Mutating a minibinder against a redoxin domain-containing protein

The binder covered a surface of helices and loops where exposed aromatic and aliphatic side chains lay among polar and charged ones. This surface belonged to a redoxin domain-containing protein from unclassified Methanomassiliicoccales, and the sequence shown may be one domain of it. Nothing here was measured: every structure and effect is a prediction.

Target sequence: MAEKVYGLNVGDKAPDFELPKEDNEPVRLSSFIGKRPVILAFYPSDFGMMCTVEIKGLKEYYPQLKDICTLLPISTNTTYSHGNWIIALDLPFSLLSDRDGKVSRMYDVMPDPNDIAYGYLEGGRSYRCVFILDLKGVIRYKWAPEDPSLEPDYDELVRVCTELMKER

Starting binder sequence: DEEEDKAEFLSDLFYSYEEFEIFNPGKSPEDKAIVKAMKELAPEIKKAKEEGDYEKGVKLFRPYYQLLLEALR

Predicted structure:
């Protein structure tokens, strides 16, 4: 049972945003809506232990995901940090930089600034949370663990994206 | 800018270091040696950050993260 209640809910319309990827080129969420399901994977920090475990899991499953969804991992780290992490792990996907924490707050995945989980960065560090958006930009799946050491069920991410693709 | 980005990059170390100590049981002699080497590097990285020597901190962080990756394999 999750004791923390955070994150937007299934049925909510995903707020649009534009964030830079690791090479500073802008990525706008709405440009993917209508094409494929979108996975938004908020995570606390580049190079963190459990974040490394999770992102490697996403890398492992990416061959199954790449043709059925758009995967957008998001953190408040800089594009410089993201670029280094992509190289260090040889990631086959981009990472989006929510440096001021605004998008994380729009999705209700940012801790209270007085919570130790907020961390040291000015933009904060988001909770770990995965949303999957359908082709209309509506949240159809939410994974928001109480225990920050947990990983998402990657097989379930594939199943959800596969089902949502059928709604084209 | 790059110096600000390096400072932010290094501040993540302390969160990652504390998390690692909690979750790494050190099961084999190889794992215990990796944990020991990481524990020896972390204070030096912290000191470099505190002194504003970000280039030194980045150089020390690279072997630290490689050890972390090896511990997680």
């Amino acid at each position: 049972m999750a004791e923390k209640v955070y994150g937007l809910n299934v049925g909510d319309k995903a707020p649009d945003f534009e964030l830079p990827k690791e090479d500073n080129e802008p990525v706008r969420l709405s440009s993917f809506i209508g094409k494929r399901p979108v996975i938004l994977a908020f995570y606390p920090s580049d190079f963190g232990m459990m974040c490394t475990v999770e992102i490697k899991g996403l890398k492992e499953y990416y061959p199954q995901l790449k043709d059925i969804c758009t995967l957008l991992p998001i953190s408040t780290n800089t594009t410089y940090s993201h670029g280094n992490w992509i190289i260090a792990l040889d990631l086959p996907f981009s990472l989006l930089s929510d440096r001021d924490g605004k998008v994380s707050r729009m999705y209700d995945v940012m801790p209270d600034p007085n919570d130790i989980a907020y961390g040291y960065l000015e933009g904060g560090r988001s909770y770990r949370c995965v949303f999957i958006l359908d082709l209309k930009g509506v949240i159809r799946y939410k994974w928001a663990p109480e225990d920050p050491s947990l990983e998402p069920d990657y097989d379930e991410l594939v199943r959800v994206c596969t089902e949502l693709m059928k709604e084209r | 800018d790059e110096e600000e980005d390096k400072a932010e990059f290094l501040s993540d170390l302390f969160y990652s270091y504390e998390e690692f100590e909690i979750f790494n049981p050190g099961k084999s002699p190889e794992d215990k040696a990796i944990v020991k080497a990481m524990k020896e590097l972390a204070p030096e990285i912290k000191k470099a950050k505190e002194e504003g020597d970000y280039e030194k901190g980045v150089k020390l962080f690279r072997p630290y993260y490689q050890l972390l990756l090896e511990a997680l394999r």

The 73-residue binder approached mainly with helices 1 and 3. Helix 1 ran from the target's Arg99 and Tyr80 past Phe47 to Met49, while helix 3 lay against the target's Phe47, Thr52, Trp85 and Leu89. Each design was compared with the parent sequence, meaning the best one so far. Mutated positions always belong to the binder.

Design 1. Lys6Arg/Tyr65Arg/Leu68Ala was predicted to destabilize the complex. In the parent, Lys6 rested on the target's Tyr80 and Leu68 on its Met49. Tyr65 lay among the target's Phe47, Trp85, Ala88 and Leu89, with hydrogen bonds to Thr52 and Trp85. The variant had no reliable placement, so its contacts were unknown, but a charge in this largely nonpolar patch and a shortened leucine were both plausible costs.

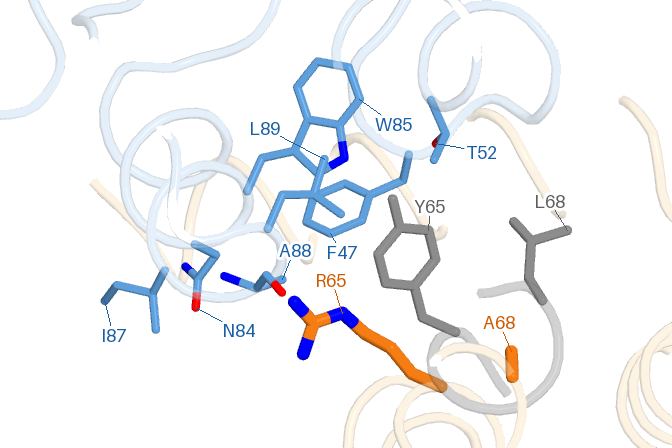
Tyr65Arg and Leu68Ala, laid onto the parent's pose near the target's Phe47, Thr52, Trp85 and Leu89, with old side chains gray, new ones orange and target residues blue. The close-ups each come from a single predicted structure, whose polar contacts are dashed; the text goes by what most predictions agree on, which may be fewer bonds.

Design 2. Ser11Leu/Tyr65Phe scored below the parent sequence. Ser11 had only grazed the target's Leu121. Phenylalanine kept the ring at position 65 but lacked the hydroxyl needed for the hydrogen bonds to the target's Thr52 and Trp85. That loss may have mattered, though the model settled on no clear binding mode and the bulkier Leu11 could also have contributed.

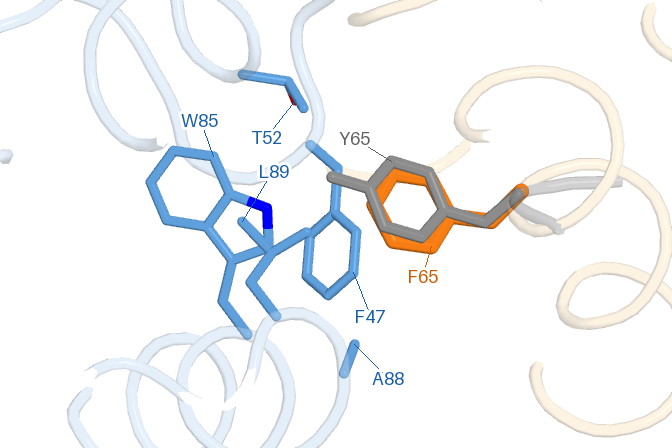
Tyr65Phe beside the target's Phe47, Thr52 and Trp85.

Design 3. Asp5Thr/Asp12Pro/Leu72Phe was expected to reduce affinity. Asp5 had formed a salt bridge with the target's Arg99, Asp12 a hydrogen bond with its Asn77, and Leu72 had nestled against its Met49, Thr52 and Val53. No dependable arrangement emerged for the variant. Proline, which cannot donate a backbone hydrogen bond, probably disturbed helix 1, but its effect could not be separated from the lost charge at 5 or the added bulk at 72.

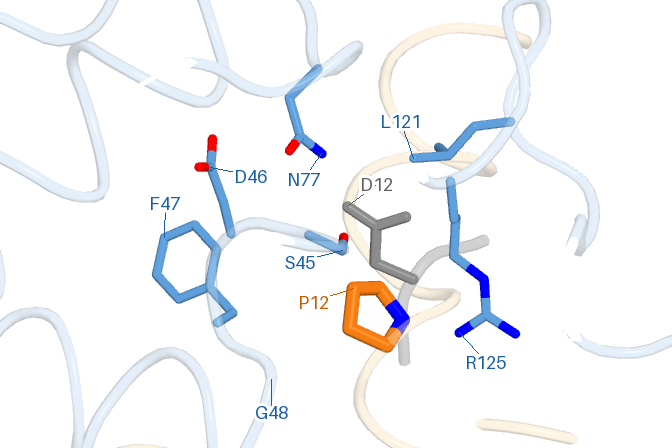
Asp12Pro near the target's Ser45, Asn77 and Arg125.

Design 4. Asp5Ala/Glu8Ser scored level with the parent sequence, which was retained. Both acids gave up salt bridges to the target's Arg99 and contact with its Thr78. Ala5 still touched the target's Tyr80, Ser8 hydrogen-bonded to Arg99, and the binder's Phe23 picked up the target's Met50. The salt bridges thus appeared replaceable, perhaps because water competes well for exposed charges.

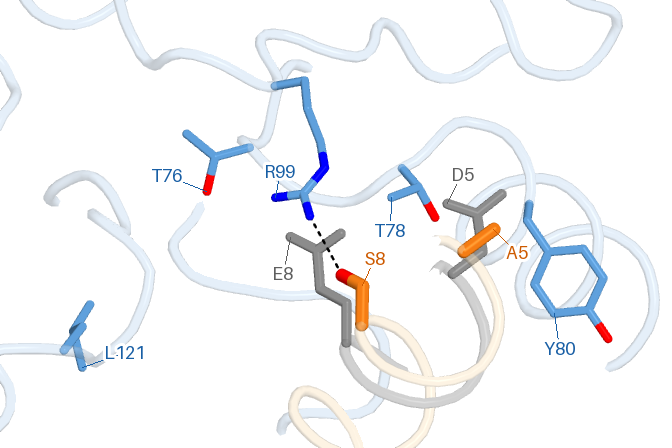
Glu8Ser and Asp5Ala by the target's Thr78, Tyr80 and Arg99.

Design 5. For Tyr65Leu/Leu68Lys, the prediction was a less stable complex. Leucine could not make the tyrosine's hydrogen bonds, and lysine brought a charge to a position that had leaned on the target's nonpolar Met49. Either could have hurt, and the modelled placement was too uncertain to tell which.

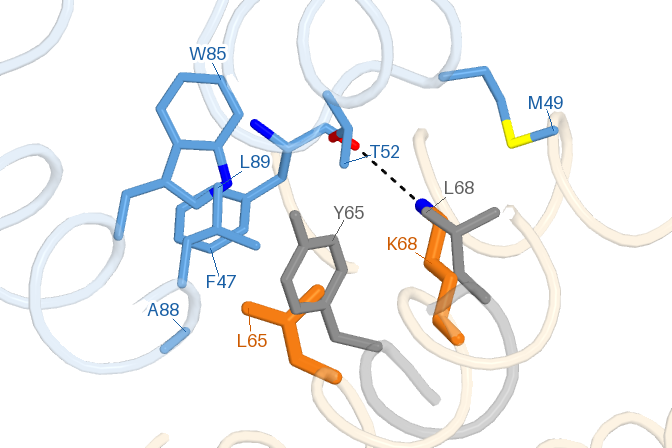
Tyr65Leu and Leu68Lys facing the target's Phe47, Met49, Thr52 and Trp85.

Design 6. Glu8Ser/Tyr15Phe was predicted to stabilize the complex and became the parent sequence. Ser8 again replaced a salt bridge to the target's Arg99 with a hydrogen bond. Whereas Tyr15 had lain against the target's Arg125, Phe15 also reached Ser45, Tyr120 and Leu121. The binder's Glu19 and Ile22 joined it on Tyr120, while Tyr65 lost the target's Ala88 and Leu72 its Met49. Shedding the hydroxyl may have let the ring settle closer to these loops. Design 4, which shared Glu8Ser, pointed toward Phe15 as the cause without isolating it.

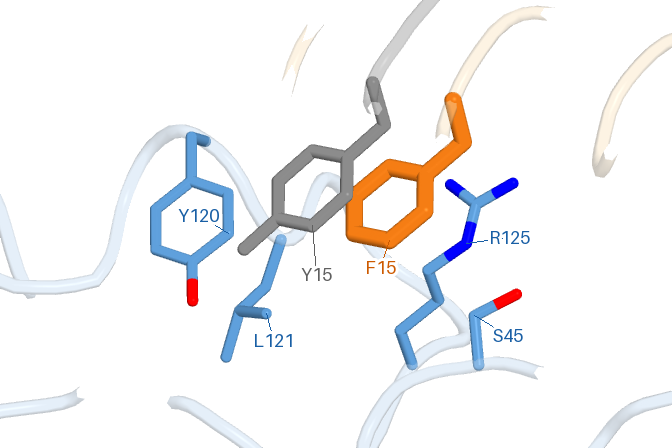
Tyr15Phe among the target's Ser45, Tyr120, Leu121 and Arg125.

Design 7. Phe15Tyr/Tyr65Ala scored far below the new parent. It restored the hydroxyl at 15 and cut position 65 to a methyl group, too small to span the target's Phe47, Trp85 and Leu89. With no trustworthy model of the complex, weakened packing on both helices remained only a likely explanation.

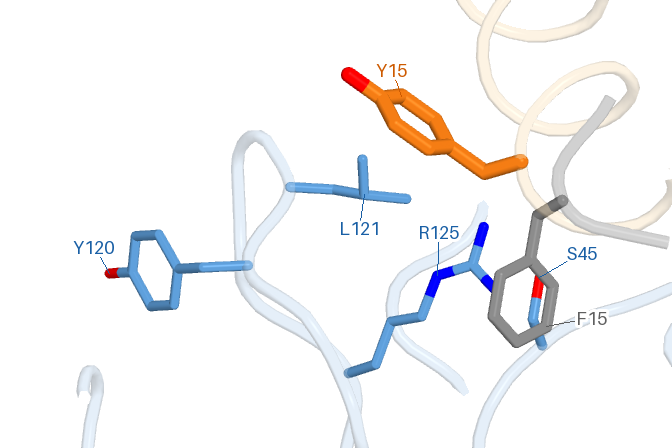
Phe15Tyr next to the target's Ser45, Tyr120, Leu121 and Arg125.

Design 8. With Glu2Leu/Tyr65Thr, affinity was expected to fall sharply. Glu2 had made no lasting contact with the target, which made position 65 the likelier source of the loss. Threonine has a hydroxyl but much less reach than tyrosine, and probably could not preserve the bonds to the target's Thr52 and Trp85. The variant could not be placed with confidence.

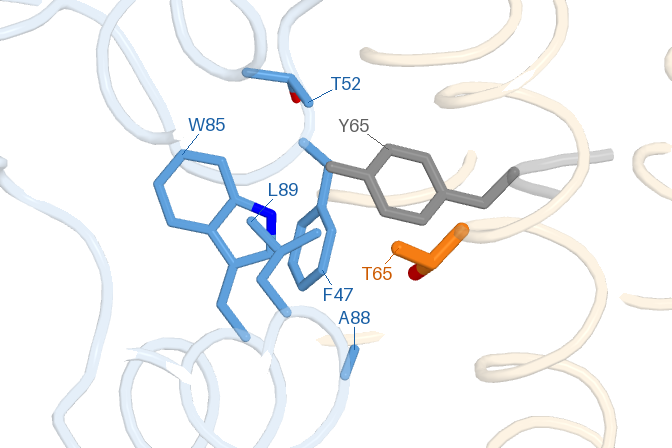
Tyr65Thr opposite the target's Phe47, Thr52, Trp85 and Leu89.

Design 9. Glu3Asp/Phe9Thr was predicted to destabilize the complex. Position 3 stayed clear of the target with either acid. Phe9 had sat snugly against the target's Phe47, Tyr80, Ser81 and Asn84, whereas Thr9 merely brushed the first three. The binder's Glu19, Ile22 and Phe23 also came away from the target's Tyr120. In this setting, the small side chain seemed to leave the ring's space underfilled.

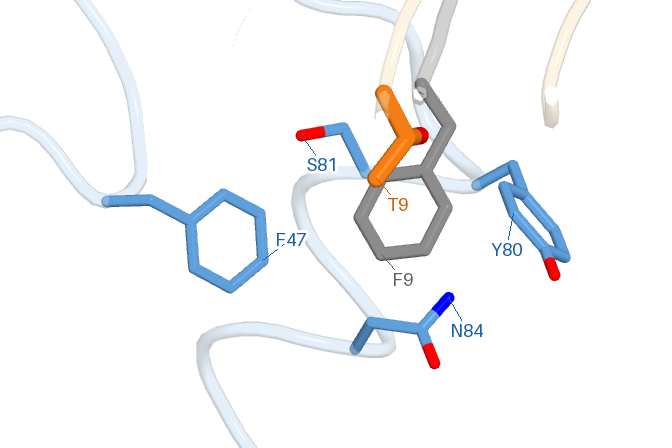
Phe9Thr against the target's Phe47, Tyr80, Ser81 and Asn84.

Design 10. Glu2Leu/Asp12Asn/Ala42Val was expected to enhance affinity greatly, and all three mutations were carried forward. Leu2 gained a nonpolar contact with the target's Tyr80. In the parent, Asp12 had bonded to the target's Asn77 and formed a salt bridge with its Arg125. Asn12 gave up the bridge but hydrogen-bonded to Ser45, Asn77 and Ser81 and touched Phe47. An amide both donates and accepts hydrogen bonds, which may have suited this neutral polar cluster. Position 42, in helix 2, stayed off the interface. The gain could not be assigned to any single mutation.

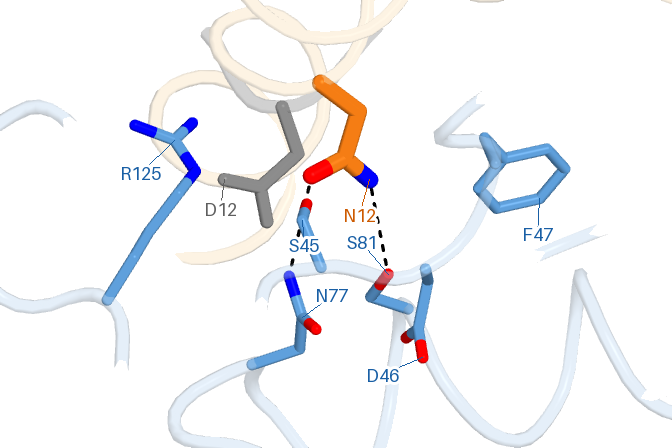
Asp12Asn amid the target's Ser45, Phe47, Asn77, Ser81 and Arg125.

Design 11. Asp5Ala/Tyr65Thr scored well below this parent, by a large margin. Ala5 kept the target's Tyr80 and added Thr78. Thr65 retained only the target's Phe47, losing the packing on Trp85 and Ala88 and the hydrogen bonds to Thr52 and Trp85. The binder's Leu69 reached the target's Lys56 and Ala88, but its Glu19 lost bonds to Tyr120 and the Met50 backbone. The new contacts apparently fell short of replacing the tyrosine's.

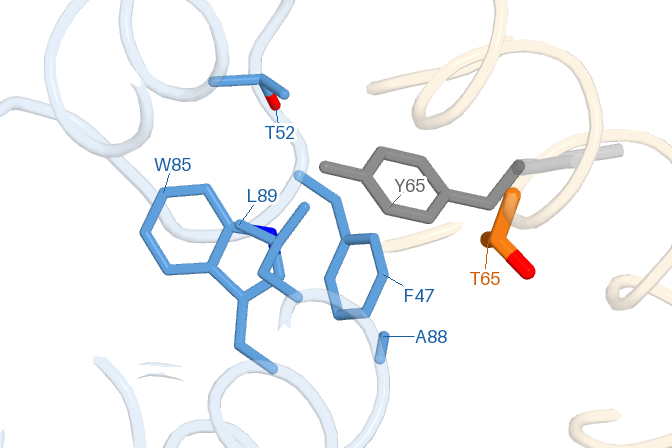
Tyr65Thr near the target's Phe47, Thr52, Trp85 and Ala88.

Design 12. Phe9Thr/Arg62Phe was predicted to destabilize the complex strongly. Thr9 held the target's Tyr80 and Ser81 but not Phe47 or Asn84. Phe62 covered those two from helix 3, where Arg62 had only skimmed Asn84. However, the binder's Asn12 lost the target's Phe47 and its Phe15 lost Ser45. A ring supplied from the other helix did not seem to substitute for Phe9.

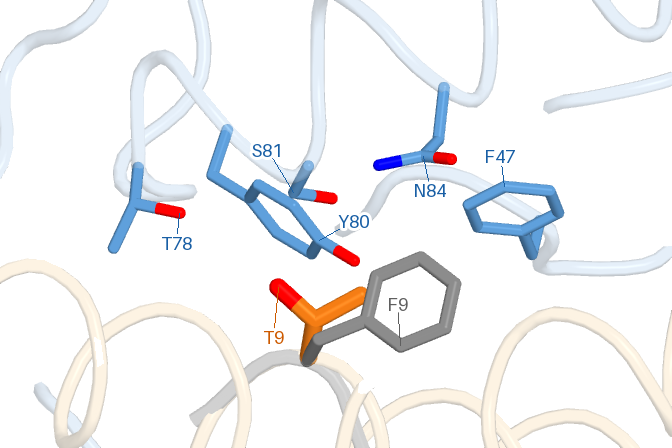
Phe9Thr alongside the target's Phe47, Tyr80, Ser81 and Asn84.

Design 13. A large drop in affinity was expected for Asp5Ala/Phe15Tyr/Tyr65Phe. It trimmed a side chain resting on the target's Tyr80, added a hydroxyl to the ring enclosed by its Pro44, Ser45, Gly48, Tyr120, Leu121 and Arg125, and removed the one bonded to its Thr52 and Trp85. No convincing binding mode was found. The result echoed designs 2 and 7, suggesting that positions 15 and 65 differed in their use for a hydroxyl.

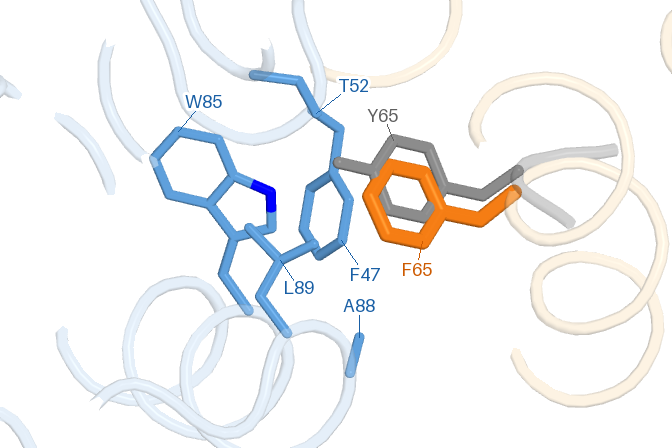
Tyr65Phe by the target's Thr52, Trp85, Ala88 and Leu89.

Design 14. Phe23Tyr/Glu30Lys/Phe61Leu scored far below the parent sequence. Tyr23 kept the target's Met49, Met50 and Ser149 but lost Pro148. Leu61 no longer reached the target's Phe47, as Phe61 had, and the binder's Asn12 lost it too. Position 30 remained away from the target. Poorer coverage of Phe47 may have contributed, although the contacts did not fully explain so large a fall.

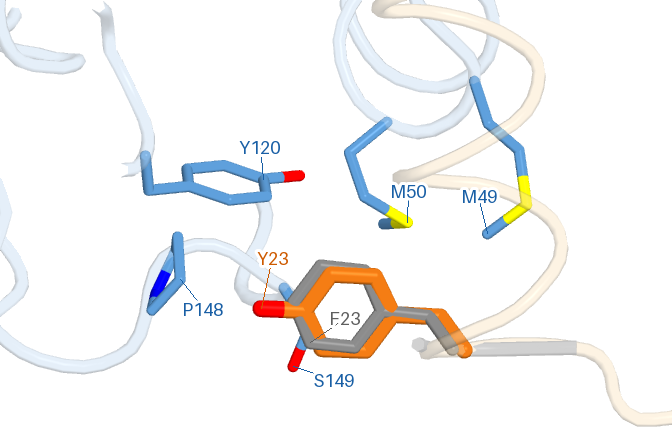
Phe23Tyr near the target's Met49, Met50, Pro148 and Ser149.

Design 15. Phe9Thr/Tyr65Thr was predicted to stabilize the complex and was adopted. The binder shifted on the target. Thr9 now packed against the target's Phe47, Tyr80 and Ser81, while Thr65 sat on Ala88 and Leu89 without the tyrosine's hydrogen bonds. The binder's Asp5 regained the salt bridge to the target's Arg99, and Asn12 exchanged its bonds to Asn77 and Ser81 for one to the Asp46 backbone. Both mutations had previously appeared only in lower-scoring designs. Removing both large rings together may have let the helices settle into a fit that neither removal allowed separately.

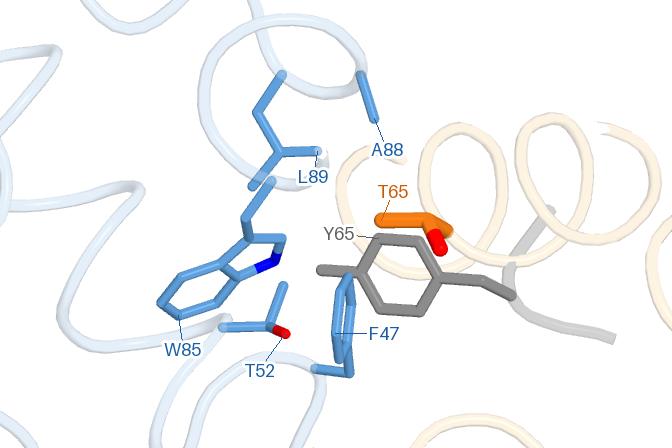
Tyr65Thr with the target's Phe47, Trp85, Ala88 and Leu89.

Design 15 was the best overall. It carried Glu2Leu/Glu8Ser/Phe9Thr/Asp12Asn/Tyr15Phe/Ala42Val/Tyr65Thr and scored far above the starting binder, with a confidently predicted interface.

Final binder sequence: DLEEDKASTLSNLFFSYEEFEIFNPGKSPEDKAIVKAMKELVPEIKKAKEEGDYEKGVKLFRPYTQLLLEALR

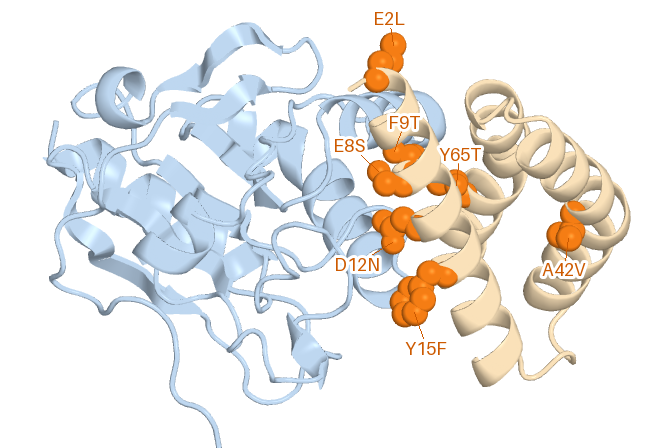
The final complex, with the target pale blue, the binder pale orange and side chains that differ from the start as orange spheres.

Against this target, the predictions favor nonpolar coverage of Phe47, Met49, Tyr80 and Leu89, with hydrogen bonds around it. On helix 1 of the final binder, that meant Leu2 and Lys6 on the target's Tyr80, Leu13 on its Phe47 and a hydroxyl-free Phe15 on its Tyr120. Neutral polar side chains served the nearby loop, with Asn12 bonding to the target's Ser45 and Asp46 backbone and Ser16 to its Phe47 backbone. Toward the binder's other end, Glu55 and Arg62 bonded to the target's Tyr80 and Asn84, while leucines 68, 69 and 72 together covered its Met49, Thr52, Val53 and Leu89.

The predictions also favor treating binder positions 9 and 65 as a pair: either phenylalanine with tyrosine or, better here, threonine at both. Every design that replaced only one of them scored lower, although each carried other mutations. They likewise argue for avoiding proline in helix 1, tyrosine at 15, and a small or charged residue at 68.